Q: What chemical problem does this site on CorA, the magnesium and cobalt transport protein, pose for a two-helix minibinder? The target here is a Bacteroidota sequence, possibly one domain of the protein.
Target sequence: MKRPEIHKNSKVKAMNKGKLDWIIDQYLLEKIDESTFCNEYHNLFVNEMDVSTFTDIEYVIFSNLSDISQRFTEYKEDFKLWKGFVTAEELKQKVVETKARLKEQK
Starting binder sequence: MEEEEESEEDEEERKMKMHILPRLKKIFDSIKRDLKQEREEVYAELERTENEEEKEILKQVIEALTAQFELTEEDLELVKEEIKKQ

A model of the two together, with the target as the first chain:
């Protein structure tokens, strides 16, 4: 059973863009589930990153994924309330697109 | 033919946009994070609840939290559009 612990080690405290890439890879490798990814990605992007170190393009790319991850829901009934919610399938597609866009910027 | 140099006014406007938008987004993202966390907690309580009247109240709470989340997203987008028009 590969469920990440909520007790992250100190590796997450390194304030660089590589941490965002790392958490993206953890999700794509199925080492963490959607809910854990969305919560950890949001925390890394909003609370731990110094956005002044991003290029404008990087900020847009990472910020868009942050916006998508915050709209993720596990609850099918949510789509009756607001069509802006994101399914797990849509989340994965967006994460794959994000990784591809980041490689294009190099 | 081009006499373009970045003016002091253009540089100051660019710096303001680069600093204001990320800070404003961080505030709205923090609000959205709190709303999402509260929604998840109410969903967990809803699954533990068997009384139908109590379930209905919890669903109304979820609806209210969702409406606030949507408004927060809309407000951020409006602010970003207004800044671009300046």
């Amino acid at each position: 059973m590969k469920r990440p612990e909520i007790h992250k080690n100190s590796k997450v405290k390194a304030m660089n863009k590589g941490k965002l890439d790392w958490i993206i890879d953890q999700y794509l490798l199925e080492k963490i589930d959607e809910s854990t990814f969305c919560n950890e990605y949001h925390n890394l992007f909003v609370n731990e990153m110094d956005v002044s170190t991003f290029t404008d393009i990087e900020y847009v790319i990472f910020s868009n994924l942050s916006d998508i991850s915050q709209r993720f829901t596990e609850y099918k009934e949510d789509f009756k309330l607001w069509k802006g919610f994101v399914t797990a399938e849509e989340l994965k597609q967006k994460v794959v697109e994000t990784k591809a866009r980041l490689k294009e910027q190099k | 033919m081009e006499e373009e140099e970045e003016s002091e006014e253009d540089e100051e406007e660019r710096k303001m946009k680069m600093h204001i938008l990320p800070r404003l987004k961080k505030i709205f993202d923090s609000i959205k994070r709190d709303l999402k966390q509260e929604r998840e907690e109410v969903y967990a309580e809803l699954e533990r609840t068997e009384n139908e009247e109590e379930k209905e109240i919890l669903k109304q709470v979820i609806e209210a939290l969702t409406a606030q989340f949507e408004l927060t997203e809309e407000d951020l987008e409006l602010v970003k559009e207004e800044i671009k028009k300046q």

A: The site is mixed. Greasy and aromatic target residues (V46, V51, Y59, L81, W82, F85) sit among acids (D56, D67, D78) and polar groups (N39, H42, Q70). A binder must bury the first kind, answer the charge of the second and satisfy the third. Each variant below is built on the parent, the best design so far, and replaces it only if it ranks better. Structures and rankings alike are computed; no experiment has confirmed which way any swap shifts binding.

Q: Take K26A/R33F/Y43R, all on the binder's first helix. What happens?

A: This variant comes out ahead in the prediction and becomes the parent. K26 rested on target V46, which A26 scarcely reaches. R33 packed on H42 and hydrogen-bonded to N43; F33 packs on N39 and H42. Y43 packed on Y75 and D78 and hydrogen-bonded to D78, while R43 keeps Y75 and forms a salt bridge with D78. An aromatic ring at 33 probably suits H42, but the three swaps arrive together, so none earns the credit.

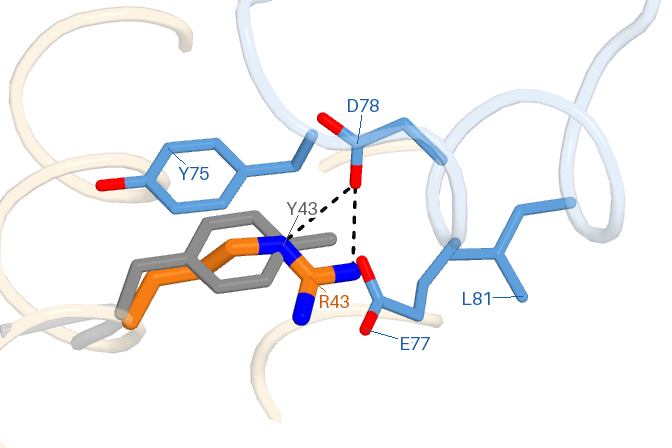
Close-up of Y43R near target residues Y75, E77, D78 and L81, with the old side chain gray, the new one orange and the target blue. Only one of the repeated predictions is pictured each time, with dashes for its possible hydrogen bonds; the text counts only contacts that most of the models share.

Q: And A26V/F33L/Q37D, again on helix 1?

A: It ranks worse, so the parent stays. V26 finds no steady contact. L33 packs on H42 and V46, giving up N39, and D37 loses the hydrogen bond Q37 made to N39. The D29 backbone also lets go of Q70, though K36 gains a bond to N39. Leucine lacks the aromatic ring of F33, which may matter beside H42; the bundle can't prove it.

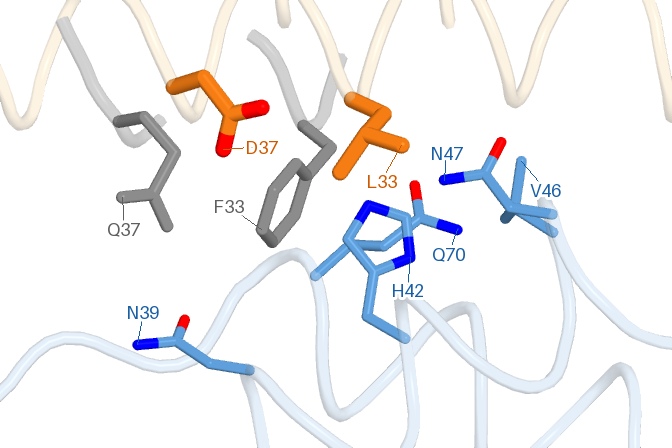
Close-up of F33L and Q37D with target residues N39, H42, V46, N47 and Q70.

Q: What does K25N/S30D/E73D do, with two swaps on helix 1 and E73D on helix 2?

A: It is a far poorer predicted binder, and the parent is unchanged. K25 held D67 by a salt bridge and S63 by a hydrogen bond; N25 bonds only to Y59. D30 gains a hydrogen bond to H42, where S30 merely brushed past. D73 still packs on W82 but drops E73's salt bridge with R71. A likely contributor is that neutral asparagine cannot answer the charge of D67.

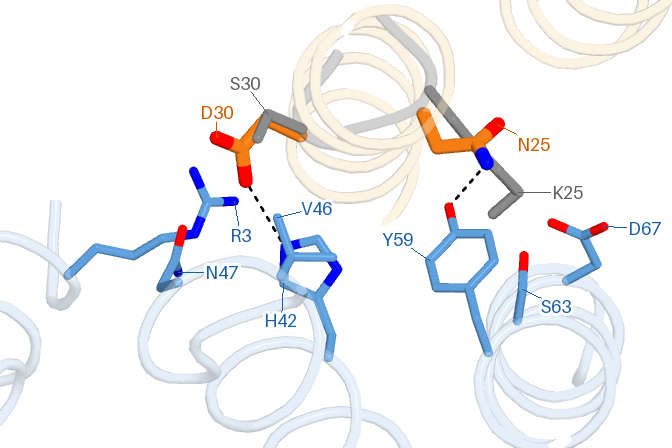
Close-up of K25N and S30D with target residues R3, H42, V46, N47, Y59, S63 and D67.

Q: Then P22I/D29T/F69L, where 69 is on helix 2?

A: Predicted binding weakens greatly, and the parent holds. The whole binder settles differently on the target. P22 packed on V51 and Y59, but I22 meets Y75; D29 packed on V46 and bonded to Q70 through its backbone, but T29 meets F85. F69 covered Q70, R71 and W82, whereas L69 touches nothing steadily. With the binder moved, these contacts don't show which swap is to blame.

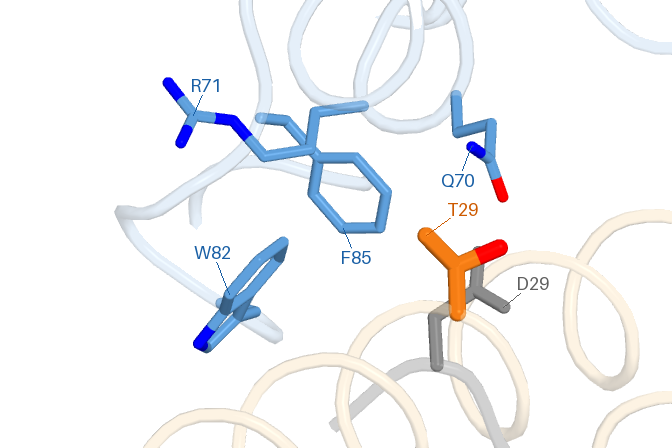
Close-up of D29T, the old binder laid onto the new pose, with target residues Q70, R71, W82 and F85.

Q: What about D29E/K32Q/R43I on helix 1?

A: This one falls far behind in the prediction, leaving the parent in place. The model cannot place the variant reliably, so there are no new contacts to read. In the parent, D29 packs on V46, K32 pairs with D67 and packs on Q70, and R43 pairs with D78. Isoleucine can neither pair with nor hydrogen-bond to D78, one possible cause among three swaps.

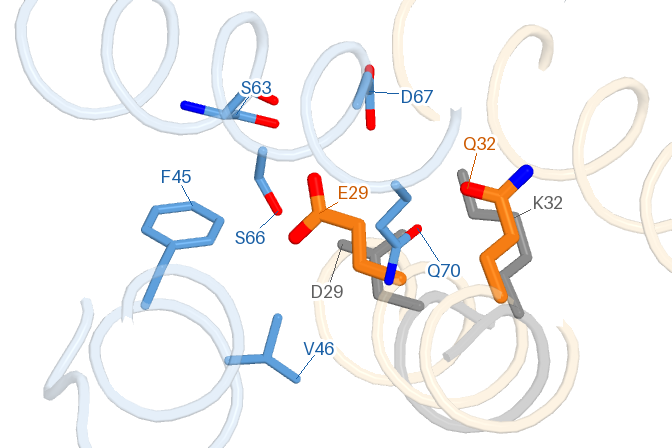
Close-up of D29E and K32Q, the variant laid onto the earlier design's pose, with target residues F45, V46, S63, S66, D67 and Q70.

Q: D29S/F33Y/K36Q stays on the same helix. How does it fare?

A: Far worse than the parent, which is kept. Y33 packs on N39 and H42 just as F33 did. S29 keeps the backbone bond to Q70 but loses V46. Q36 bonds to the backbone of Q70 and F72, where K36 packed on Q70. Elsewhere, P22 leaves V51 and Y59, and K25 loses its salt bridge with D67, though K80 gains one. Those losses may outweigh the gains, but no single swap can be blamed.

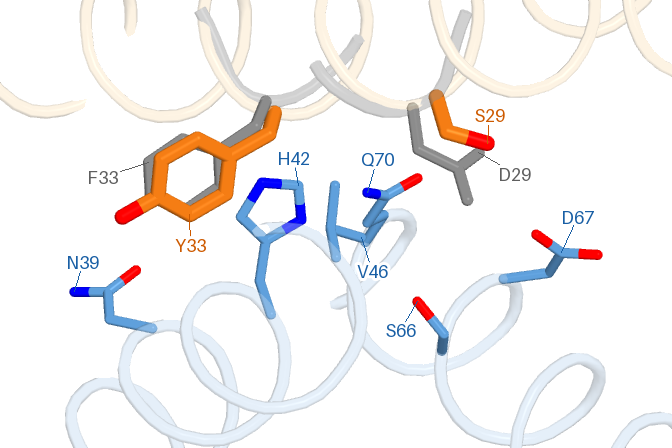
Close-up of D29S and F33Y with target residues N39, H42, V46, S66, D67 and Q70.

Q: Now a single swap on helix 2, T66V?

A: T66V is predicted to strengthen binding and becomes the parent. Both side chains pack on L81 and F85, so the contact partners don't change. What changes is polarity: valine has no hydroxyl to bury, which probably suits these two greasy residues better.

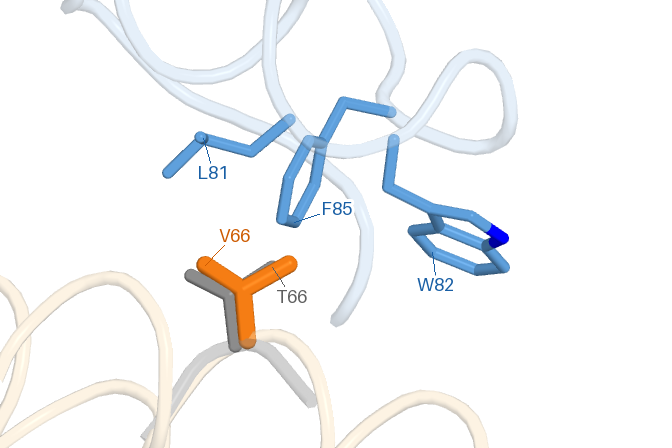
Close-up of T66V with target residues L81, W82 and F85.

Q: And D29G/F33R/R39E, all on helix 1?

A: Predicted binding is far weaker, so the parent remains. Again the model gives no trustworthy placement. What is at stake is clear from the parent: D29 on V46 and Q70, F33 on N39 and H42, and R39 packed on F85 while paired with D78. E39 would bring a negative charge towards the acid D78, a plausible source of repulsion, though the other swaps may share the blame.

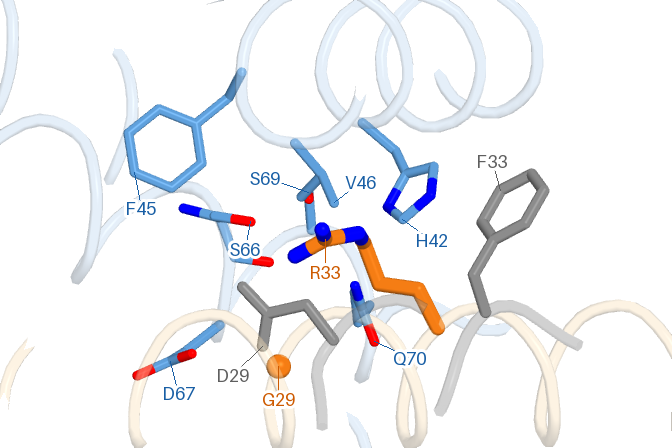
Close-up of D29G and F33R, the variant laid onto the earlier design's pose, with target residues H42, F45, V46, S66, D67, S69 and Q70.

Q: Next is K32L/I57E/E70I, the last two on helix 2.

A: This variant ranks far worse, and the parent stands. L32 still packs on Q70 but gives up K32's salt bridge with D67. Position 57 has no steady contact before or after. I70 packs on W82 but loses E70's hydrogen bond to it. K36 gains bonds to the backbone of S69 and F72, yet K25 also releases D67. Losing two lysine partners for that acid may hurt; the swaps can't be separated.

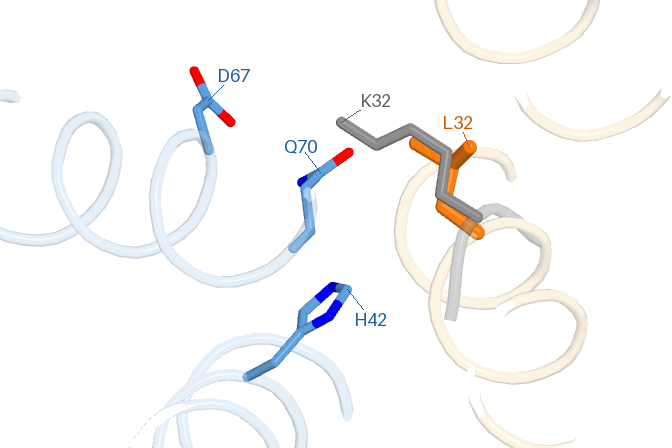
Close-up of K32L with target residues H42, D67 and Q70.

Q: How about P22I/K32L/K55R, with 55 on helix 2?

A: It comes out ahead and is the new parent. I22 packs on V51 and Y59 as P22 did. L32 only grazes Q70 and forgoes D67, and R55, like K55, touches nothing steadily. K36 now bonds to the backbone of S69 and F72, and F69 exchanges Q70 for F85. Greasy isoleucine plausibly suits V51, but credit belongs to the set. K32L, at least, is compatible with a better prediction.

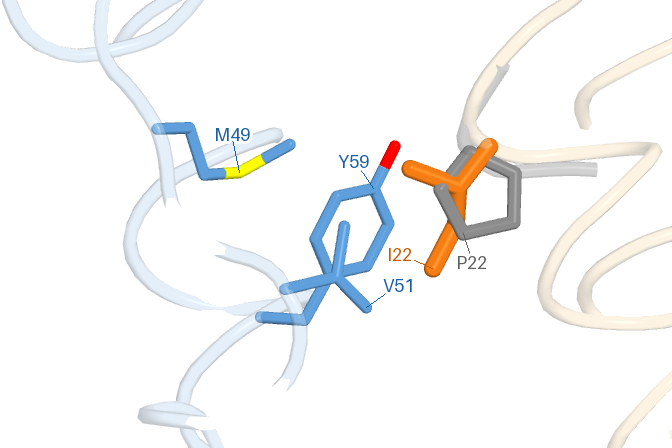
Close-up of P22I with target residues M49, V51 and Y59.

Q: Try I22N/Q37W/E70I on that parent.

A: It is a poorer predicted binder, so the parent stays. N22 loses both V51 and Y59. W37 only skims N39, to which Q37 hydrogen-bonded, while I70 packs on W82 as E70 did. Salt bridges from R14 to D56 and from K25 to D67 vanish too. Polar asparagine is probably a bad match for V51, though it isn't tested alone.

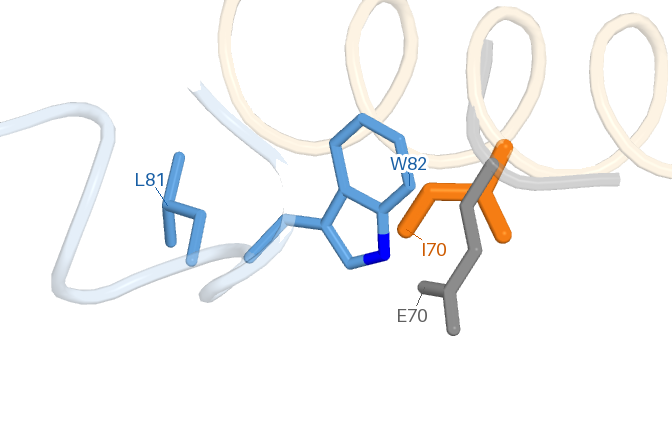
Close-up of E70I with target residues L81 and W82.

Q: And I22Y/K25S/K36Y on helix 1?

A: The prediction puts it far behind, with no change of parent. Y22 packs on D56 and Y59 and bonds to D56, but leaves V51. S25 turns to Y59, abandoning S63 and D67. Y36 bonds to N39 and packs on Q70, losing K36's bonds to the backbone of S69 and F72. Binder acids E73 and E77 now lie near D67; with no lysine at 25 to offset them, repulsion is a likely cost.

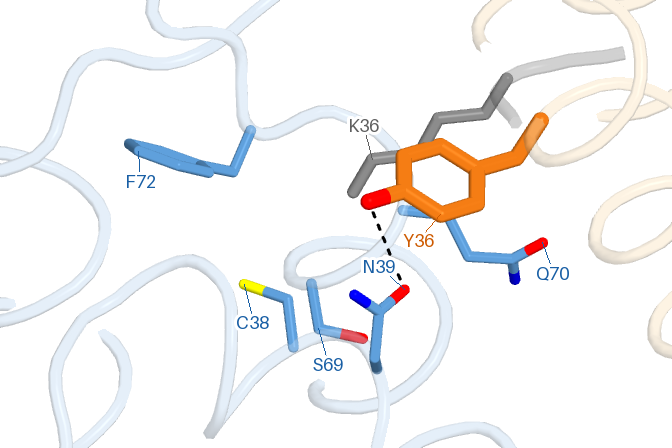
Close-up of K36Y with target residues C38, N39, S69, Q70 and F72.

Q: What of E63K/Q68E/K80A, all on helix 2?

A: It ranks about level with the parent, which is retained. K63 barely meets L81, on which E63 packed. Position 68 is contact-free either way. A80 gives up K80's salt bridge with D67, but K25 can still supply a positive charge there, perhaps why the loss costs little.

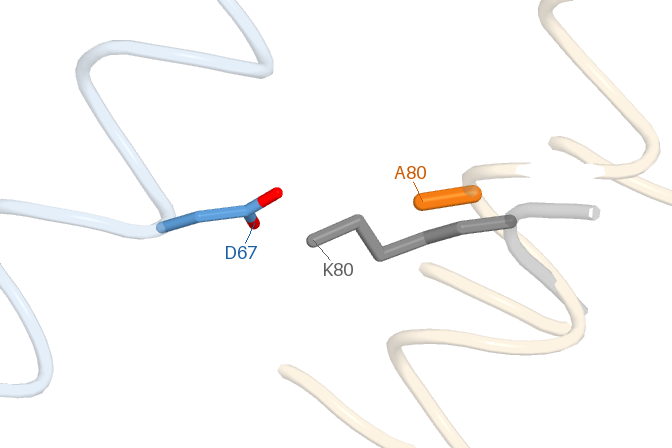
Close-up of K80A with target residue D67.

Q: R43Y, alone?

A: No real difference is predicted, and the parent stays. R43 packs on Y75 and pairs with D78; Y43 packs on Y75, E77 and D78 and hydrogen-bonds to D78. Both side chains can satisfy that acid, one by charge and one by polarity. This hints that Y43R added little to the first variant, although the background has since changed.

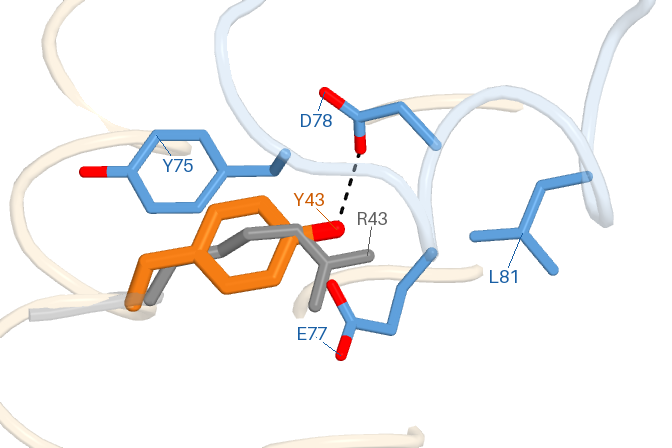
Close-up of R43Y with target residues Y75, E77, D78 and L81.

Q: And K36E, also alone?

A: This single swap is predicted to weaken binding greatly, so the parent is kept. K36 bonds to the backbone of S69 and F72; E36 merely brushes N39, H42 and Q70. The D29 backbone bond to Q70 and the Q37 bond to N39 go as well. Reversing the charge probably removes what this spot needs, and here no other swap shares the blame.

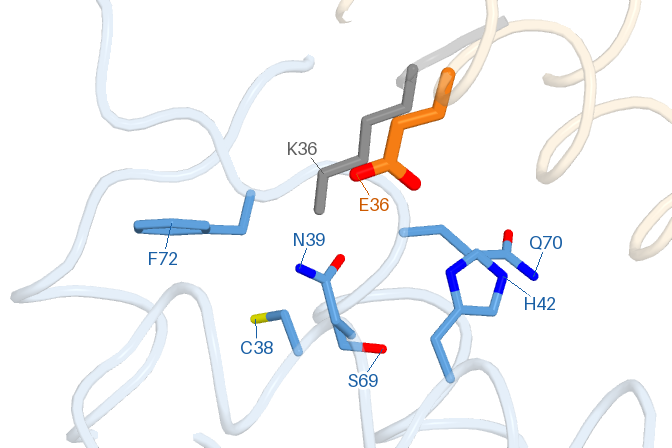
Close-up of K36E with target residues C38, N39, H42, S69, Q70 and F72.

Q: R14K/F33L/V66Q spans both helices. Its result?

A: Far worse than the parent, which survives. K14 loses R14's salt bridge with D56 despite keeping the charge. L33 holds H42 but not N39. Q66 still packs on L81 and F85, yet polar glutamine is probably less at home there than valine. The shares can't be divided.

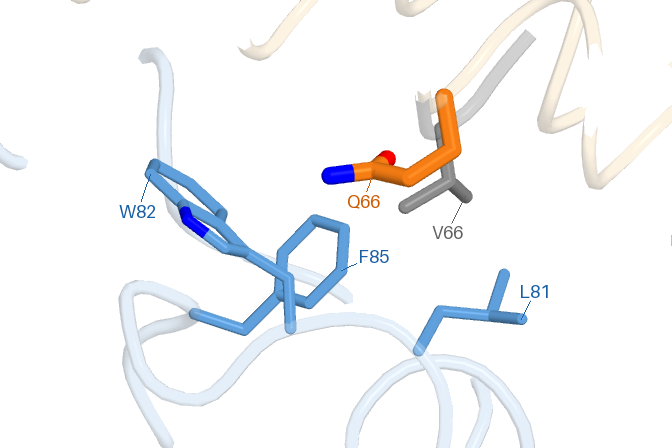
Close-up of V66Q with target residues L81, W82 and F85.

Q: So which design is best overall?

A: The P22I/K32L/K55R variant, which also carries K26A, R33F, Y43R and T66V. It ranks far better than the start, though whether it truly binds is unknown.
Final binder sequence: MEEEEESEEDEEERKMKMHILIRLKAIFDSILFDLKQEREEVRAELERTENEEEREILKQVIEALVAQFELTEEDLELVKEEIKKQ

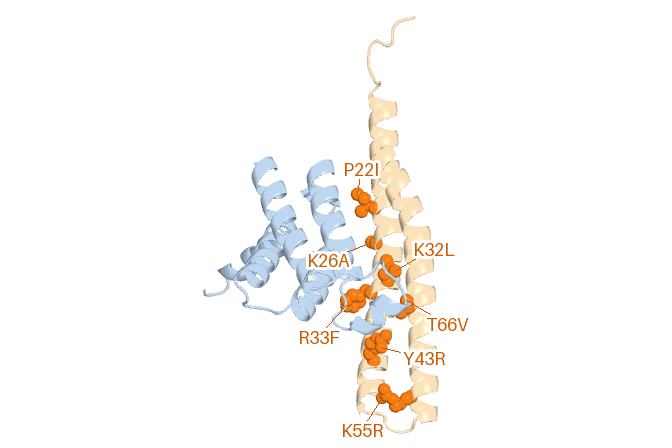
The whole final complex, target pale blue and binder pale orange, with side chains that differ from the start as orange spheres.

Q: What, then, does this target want from a binder?

A: The predictions favor greasy side chains where the target is greasy. Valine at 66, against L81 and F85, is the cleanest case; isoleucine at 22, against V51 and Y59, and phenylalanine at 33, against N39 and H42, have only bundled support. They favor lysine at 36: glutamate alone fails there badly, and glutamine and tyrosine appear only in losing sets. Positive charge at 25 for D67 and at 39 for D78 looks worth keeping, while 43 accepts arginine or tyrosine. D29 is best left alone, since every replacement sits in a far worse variant, though never by itself. Positions 63, 68 and 80 seem more forgiving. Above all, avoid polar groups against V51, L81 and F85, and negative charge at 36.